Designing a nanobody against a helix-turn-helix protein

How does a binder grip a surface where oily side chains lie among amides, a histidine and positively charged lysines? It must cover the nonpolar parts while offering partners to the polar groups it takes away from water. The target here, a helix-turn-helix domain-containing protein, poses that problem across a site built from helices, strands and loops.

The target sequence is: MNRSDARMIAEELHKFIRNDVRKAVTEMATVETEEYLNAKQAAVFLGWKLQTLYNRIHDIPHTKNGKSLIFTKSALRKFMERK

The starting nanobody is: QVQLQESGGGLVQPGGSLRLSCTASESDYSMQTMGWYRQISGKERELVARIGFSDGGTDYSDSVKGRFTITRDNTKNTVYLQMNSLKRGDTAVYYCNAIVDKDYNAQMIWGQGTQVTVSS

Predicted structure:
């Protein structure tokens, strides 16, 4: 195998590795864009006092982790658009 | 680990009254709200009434305004729902609900539910 062939193989390997890293970063970025918030963070995101969030809990999207209330930015953003 | 103890359901004629009570067990969680939801058969669970513990503010569904009153016993973690002028459409399972908090970790707690039946 001459040096030209070795360089070509190395370049193809770099393409595979770079492509796999890009795919992994994309998947990590997708996971990181779905951000979970606690009640205080959700109230700040909405521009509400914490007591207002508690009083209006039935109106806003939330999920449970066991008994704990958690919120997502995507669900709160959709709620704020009110369509 | 907050627990809710409910009482006061039953059978009543249209136009009658019932009073529900709900007591939360003592804990190191701060009580934020208490109230009731109901589930009418074949429908989703809906808010009936809620009271905030910090400001005393109340919230009622439109279907019960002027007929139901939620009050709080300041000496215990107890709330009462006075249900007056009951209608057949108020027949449902009523669930006590509380929001508690410790260090911004909010939890929603449910009671086991109590049946209210309005029938002649």

Nothing here has been tested at the bench: structures and binding outcomes alike are computed. Residues are numbered sequentially along each chain, without an antibody numbering scheme. Each candidate makes substitutions in the current lead, the best nanobody so far, within its binding loops CDR1, CDR2 and CDR3.

1. What happens on changing aspartate 103 to asparagine, at a CDR3 position with no lasting target contact? Predicted binding is about the same, and the starting design remains the current lead. Asparagine finds no steady partner either, so this charge seems to matter little.

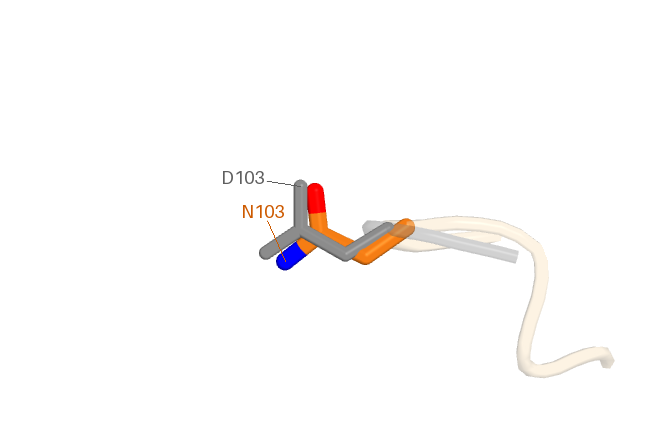
Aspartate 103 to asparagine, with the old side chain gray and the new one orange; target residues, blue in close-ups, are too distant to appear here. Dashes in these pictures mark polar contacts in a single prediction; the text counts only contacts that most of the models share.

2. Binder Asp55 in CDR2 grazes target Gln51 and Asn55, while Met108 in CDR3 rests on target Ile57 and Leu69 and forms a backbone-to-backbone hydrogen bond with Lys67. What follows from changing aspartate 55 to glutamine and methionine 108 to tyrosine? The candidate is predicted to bind worse. It has no reliably modelled position on the target. A rigid ring may fit less well than flexible methionine, but either substitution could be responsible.

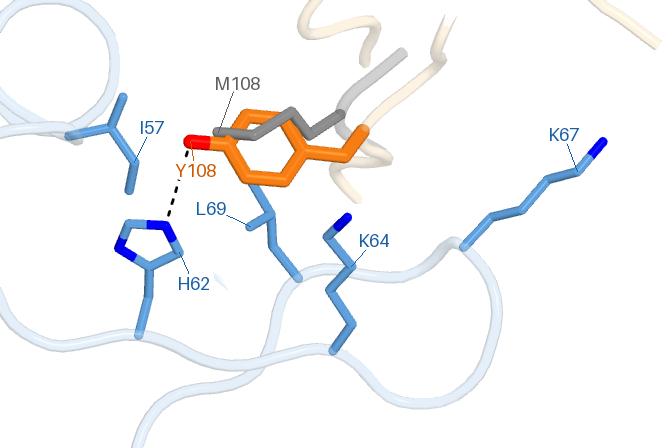
Methionine 108 to tyrosine, with target Ile57, His62, Lys64, Lys67 and Leu69.

3. Next to Asp55 in CDR2, Ser54 hydrogen-bonds to target Gln51. How does changing serine 54 to arginine and aspartate 55 to arginine fare? Binding is predicted to be worse, and the arrangement of the complex becomes uncertain. Long, positive side chains may be poor replacements for short polar ones so close to the target helix.

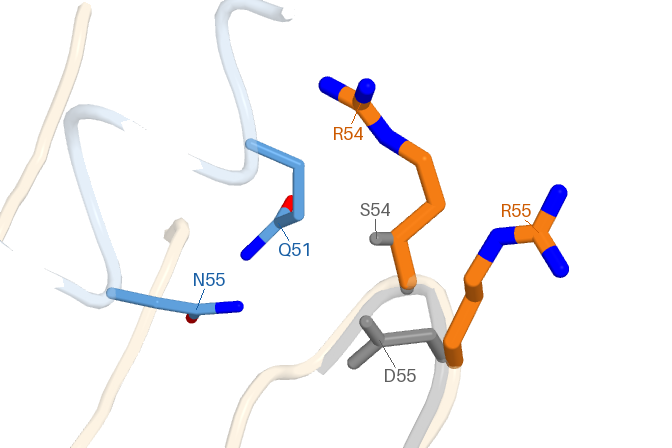
Serine 54 to arginine and aspartate 55 to arginine, overlaid on the earlier design's pose beside target Gln51 and Asn55.

4. Binder Asp59 in CDR2 brushes target Asn55 and His58, and Tyr104 in CDR3 lies against target Lys40 and Leu50. What comes of changing aspartate 59 to glycine and tyrosine 104 to tryptophan? The prediction hardly moves, so neither is kept. Glycine has no steady contact, and tryptophan retains target Lys40. Binder Ile99 gains packing against target Leu69, while binder Arg50 loses its hydrogen bond to the target's Asn55 backbone. These gains and losses may cancel.

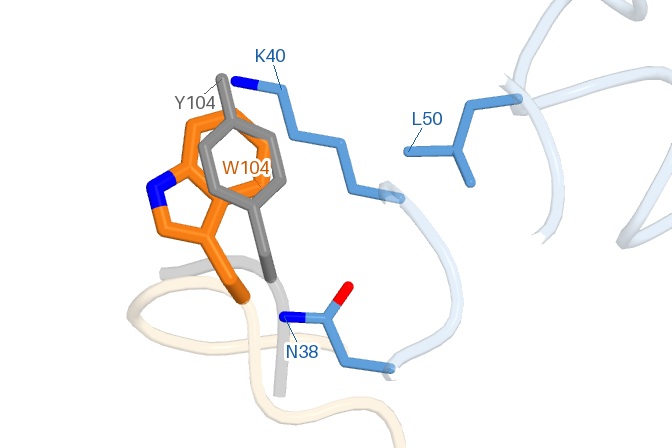
Tyrosine 104 to tryptophan, with target Asn38, Lys40 and Leu50.

5. Asp101 in CDR3 only just reaches target Tyr54. What does changing aspartate 101 to tyrosine do? This candidate is predicted to bind worse. No dependable picture of the complex emerges. Aromatic rings can stack, but there may be too little room for another here.

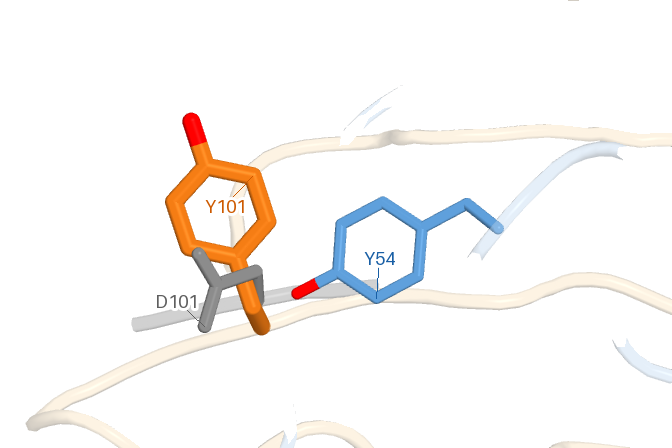
Aspartate 101 to tyrosine, overlaid on the earlier design's pose beside target Tyr54.

6. Gln32 in CDR1 leans on target Tyr54, whereas Gly57 in CDR2 has no regular partner. What about changing glutamine 32 to lysine and glycine 57 to valine? The pair is predicted to bind better, making this the current lead. Lysine stays against target Tyr54 and adds a backbone hydrogen bond to Gln51. Valine grazes target Asn55, and binder Ile99 now meets target Leu69. The loops may sit more snugly, though this comparison cannot divide the credit.

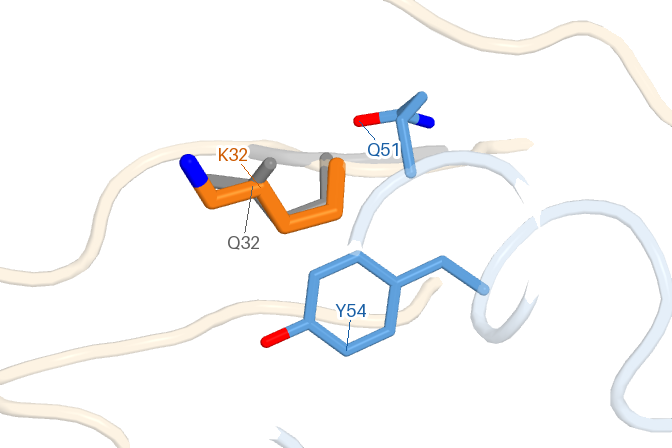
Glutamine 32 to lysine, with target Gln51 and Tyr54.

7. In the current lead, binder Asp55 hydrogen-bonds to target Asn55. What is the effect of changing aspartate 55 to serine? Predicted binding is far worse, with no trustworthy placement of the nanobody. Serine can form hydrogen bonds too, but probably lacks the reach or charge that suits aspartate to the target's amide.

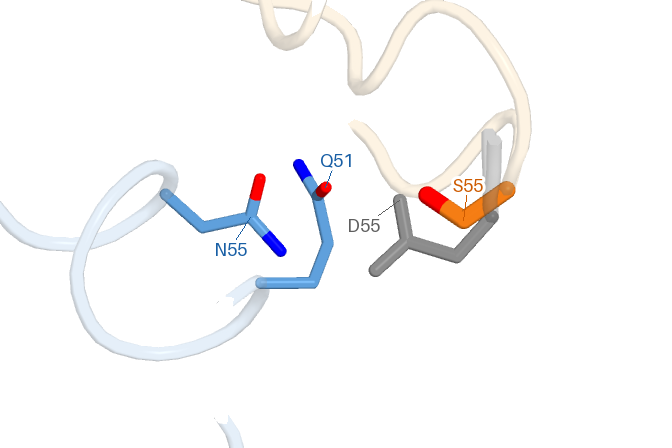
Aspartate 55 to serine, with target Gln51 and Asn55.

8. In CDR3, Asp101 now hydrogen-bonds to target Tyr54, and Asn105 to target Ser68. How does the design respond to changing aspartate 101 to asparagine and asparagine 105 to leucine? It is predicted to bind far worse, and its contacts cannot be assigned. Leucine's side chain cannot hydrogen-bond, which is a plausible cause, although the lost charge at 101 may also count.

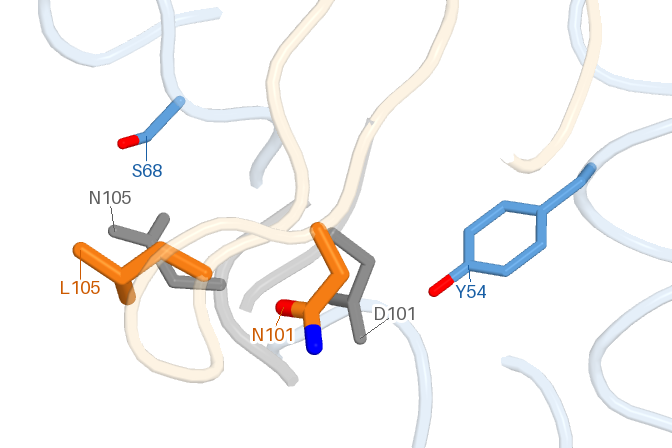
Asparagine 105 to leucine and aspartate 101 to asparagine, overlaid on the earlier design's pose with target Tyr54 and Ser68.

9. Binder Lys32 touches target Tyr54 and has a backbone hydrogen bond to Gln51. What if the only substitution is lysine 32 to isoleucine? The model predicts worse binding. Isoleucine keeps the ring contact but loses the bond. Packing shifts elsewhere too: binder Thr33, Leu47 and Arg50 lose contacts, while Ile99 and Asp101 gain them. A side chain that branches near the backbone may seat CDR1 less well.

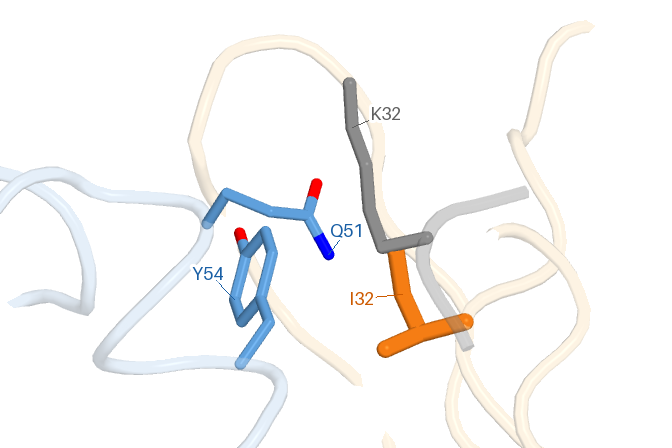
Lysine 32 to isoleucine, with target Gln51 and Tyr54.

10. Ala106 in CDR3 nestles against target Tyr54 and Leu69, pairing its backbone with the latter's. What results from changing alanine 106 to serine along with lysine 32 to glutamine, at the contact with target Gln51 and Tyr54? Far worse binding is predicted, without a settled complex. A hydroxyl may be costly in alanine's nonpolar niche, but the return to glutamine could contribute.

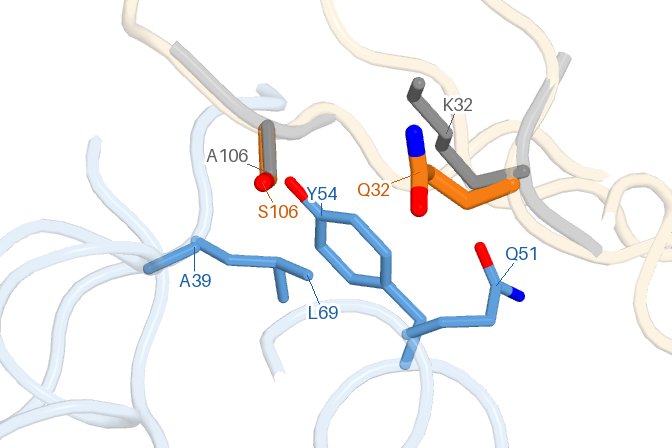
Alanine 106 to serine and lysine 32 to glutamine, overlaid on the earlier design's pose with target Ala39, Gln51, Tyr54 and Leu69.

11. How does changing aspartate 55 to histidine play out, where the binder hydrogen-bonds to target Asn55? The candidate is predicted to bind far worse, and the model cannot place it with confidence. Since both a smaller and a larger polar residue fare badly, aspartate's particular shape and charge seem to matter.

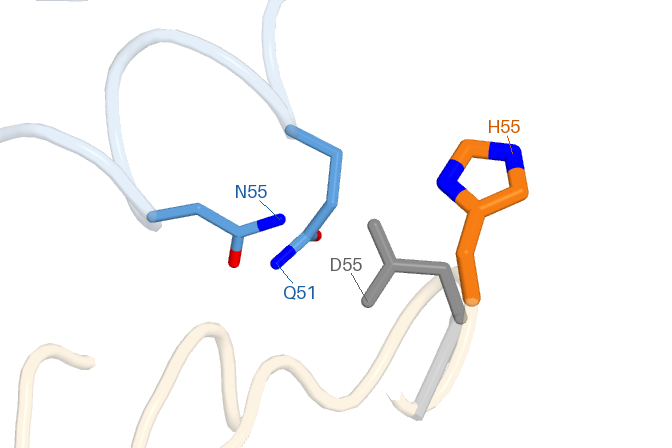
Aspartate 55 to histidine, overlaid on the earlier design's pose with target Gln51 and Asn55.

12. Binder Asp59 hydrogen-bonds to target His58 in the current lead, and binder Ala106 sits against target Tyr54 and Leu69. What happens with aspartate 59 to glycine and alanine 106 to threonine? The prediction is for far worse binding, with no clear docking arrangement. Glycine was tolerated in candidate 4, so suspicion falls on the branched, polar threonine, though that earlier design differed elsewhere.

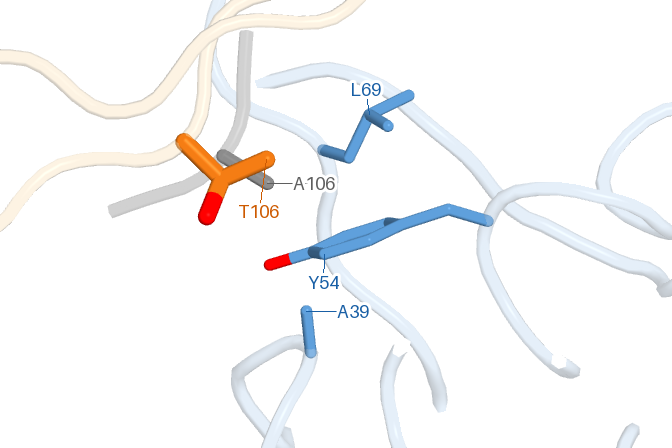
Alanine 106 to threonine, overlaid on the earlier design's pose with target Ala39, Tyr54 and Leu69.

13. What about changing aspartate 55 to leucine and aspartate 59 to histidine, where CDR2 hydrogen-bonds to target Asn55 and His58 respectively? This nanobody is predicted to bind far worse, and its position is unresolved. Losing binder Asp55 may be enough to explain that, leaving the effect of histidine unknown.

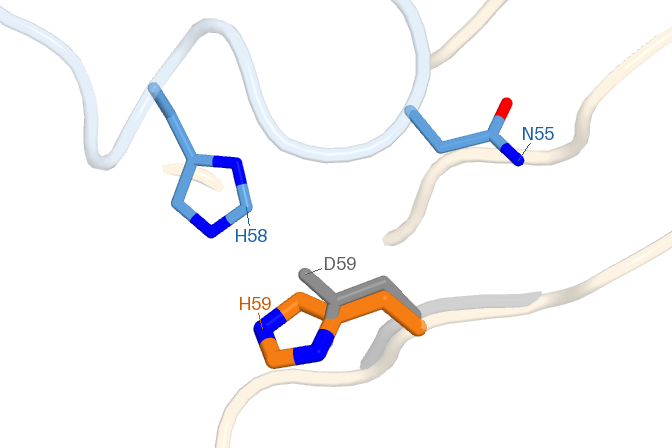
Aspartate 59 to histidine, overlaid on the earlier design's pose with target Asn55 and His58.

14. Binder Asn105 hydrogen-bonds to Ser68 on a target strand. What does changing asparagine 105 to aspartate bring? Predicted binding is better, and the candidate becomes the current lead. Aspartate keeps the bond, and its charge may make it a stronger acceptor and suit the nearby target lysines. Elsewhere, binder Tyr37 engages target His58 in place of binder Leu47 and Asp59, and binder Thr33 takes over from Arg50 in packing against target Asn55.

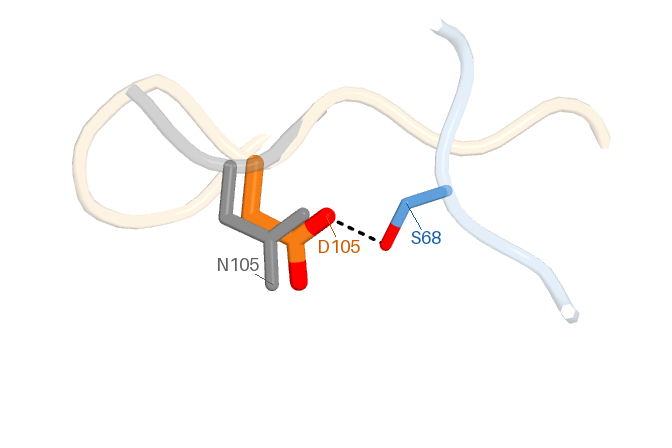
Asparagine 105 to aspartate, with target Ser68.

15. Arg50 in CDR2 hydrogen-bonds to the backbone of target Asn55 and forms a salt bridge with the target's own Asp59. What follows from changing arginine 50 to aspartate? The design is predicted to bind worse. The short aspartate only skims target Asn55 and His58, and neighbouring contacts rearrange. The likely cost is the loss of both of arginine's interactions, perhaps with added repulsion between acids.

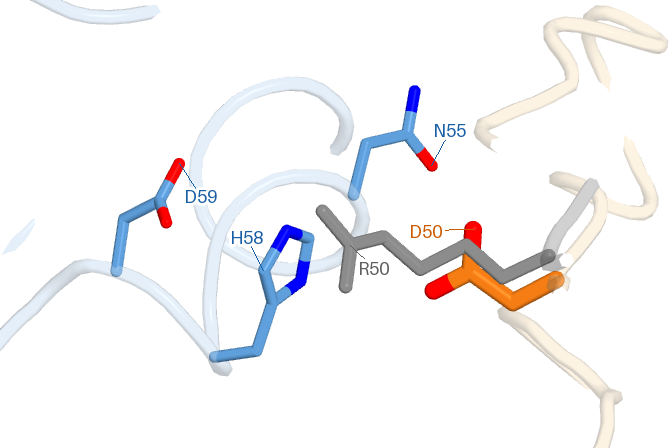
Arginine 50 to aspartate, with target Asn55, His58 and Asp59.

16. Phe53 in CDR2 lightly touches target Gln51, and binder Tyr104 rests on target Lys40 and Leu50. How does changing phenylalanine 53 to threonine and tyrosine 104 to aspartate turn out? Better binding is predicted, and both substitutions enter the current lead. Threonine still grazes target Gln51, while aspartate only brushes target Asn38 and Lys40. Binder Leu47 and Arg50 regain target His58 as binder Tyr37 lets go. An acid near a lysine may help, but the direct contacts do not explain the gain.

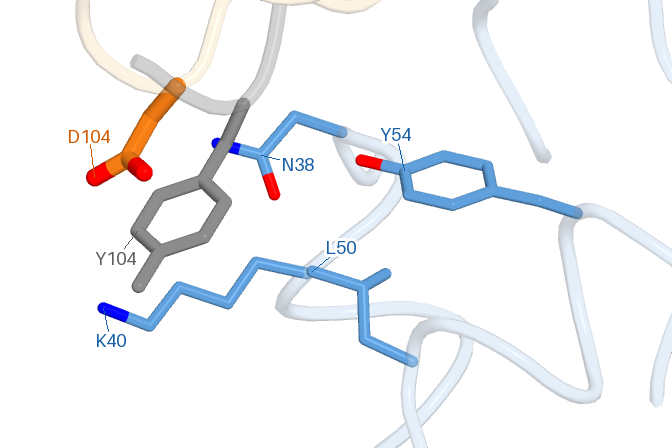
Tyrosine 104 to aspartate, with target Asn38, Lys40, Leu50 and Tyr54.

17. In CDR3, Asp105 bonds to target Ser68, and Gln107 lies along target Lys67. What comes of changing aspartate 105 to asparagine and glutamine 107 to tyrosine? The result is predicted to bind worse. Asparagine touches target Ser68 without the hydrogen bond, and tyrosine covers target Lys67 and Ser68. Binder Met108 loses its backbone bond to target Lys67, and binder Arg50 its bond to target His58. The added packing apparently does not repay those losses.

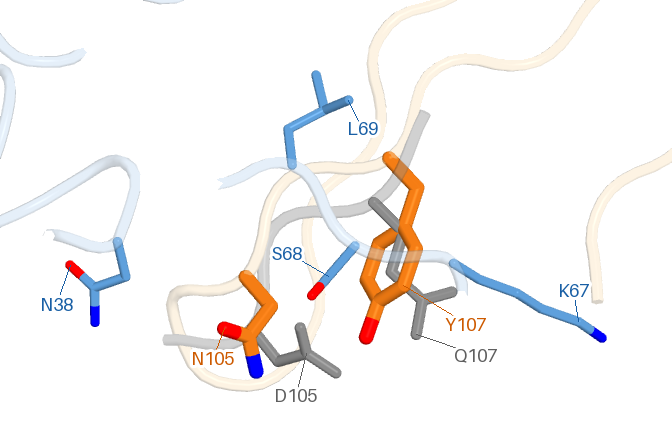
Glutamine 107 to tyrosine and aspartate 105 to asparagine, with target Asn38, Lys67, Ser68 and Leu69.

18. Binder Ala106 now touches target Tyr54 and pairs with the backbone of Leu69. What is the effect of changing alanine 106 to glycine? Predicted binding is essentially unchanged, and alanine stays. Glycine preserves the backbone bond but gives up the ring contact. New contacts from binder Asp101 to target Tyr54, and from binder Asp104 to target Lys40, may compensate.

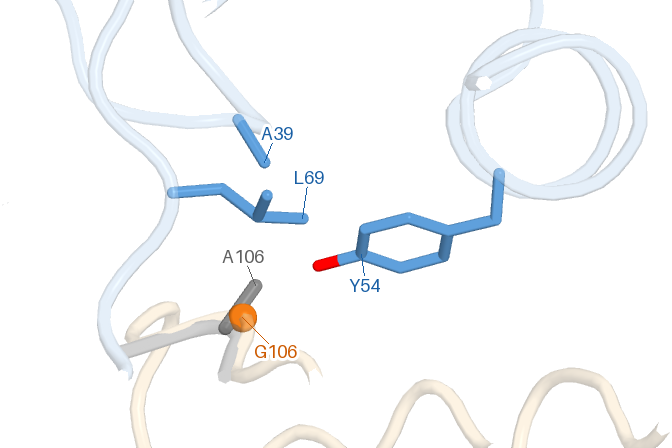
Alanine 106 to glycine, with target Ala39, Tyr54 and Leu69.

19. Binder Val57 grazes target Asn55, and binder Ala106 still meets target Tyr54 and Leu69. What about changing valine 57 to asparagine and alanine 106 to leucine? The candidate is predicted to bind far worse. Asparagine makes the same faint contact, while leucine keeps the backbone bond and presses on target Tyr54, Leu69 and Phe71. However, binder Leu47, Arg50 and Asp59 lose contacts with target His58, which binder Tyr37 picks up. Leucine's bulk may shift the interface, though its effect is not isolated.

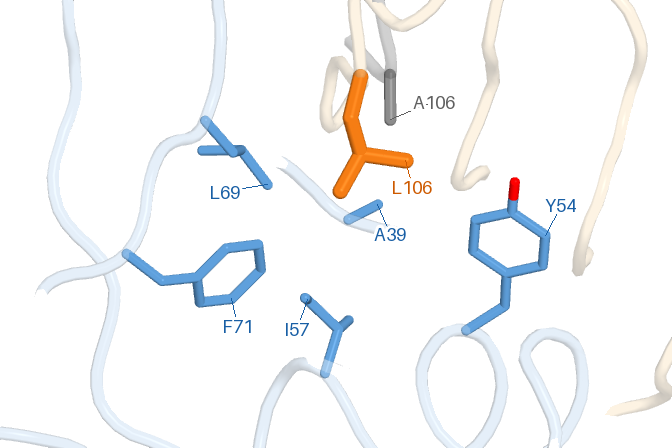
Alanine 106 to leucine, with target Ala39, Tyr54, Ile57, Leu69 and Phe71.

The best design overall is candidate 16, which is predicted to bind far better than the start and has a confidently modelled interface. It carries glutamine 32 to lysine, phenylalanine 53 to threonine, glycine 57 to valine, tyrosine 104 to aspartate and asparagine 105 to aspartate.

Its sequence is: QVQLQESGGGLVQPGGSLRLSCTASESDYSMKTMGWYRQISGKERELVARIGTSDGVTDYSDSVKGRFTITRDNTKNTVYLQMNSLKRGDTAVYYCNAIVDKDDDAQMIWGQGTQVTVSS

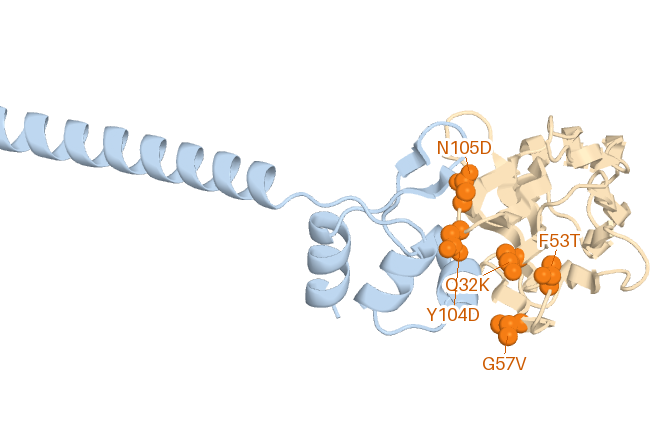
The whole final complex, with the target pale blue, the binder pale orange and side chains that differ from the start as orange spheres.

What, then, does this target want? Along its helical face, the predictions favor packing around Tyr54 and polar partners for Gln51, Asn55 and His58. Binder Lys32, Thr33 and Ile99 cover the tyrosine, and Leu47 lies against the histidine, while binder Arg50, Ser54, Asp55 and Asp59 supply hydrogen bonds. Single substitutions give the clearest support to aspartate at binder position 55, arginine at 50 and lysine over isoleucine at 32.

Along the target's strands and adjoining loop, the predictions favor a CDR3 that pairs backbone to backbone with target Lys67 and Leu69. That binder loop does best with aspartate at 105, a small alanine or glycine at 106 and, on less direct evidence, a flexible nonpolar methionine at 108. Binder positions 103 and 104 appear more forgiving. The predictions argue against replacing binder Asp55, reversing the charge at 50 or putting tyrosine at 101. Anything larger than alanine at 106 also looks risky, although each such residue is tried only alongside another substitution.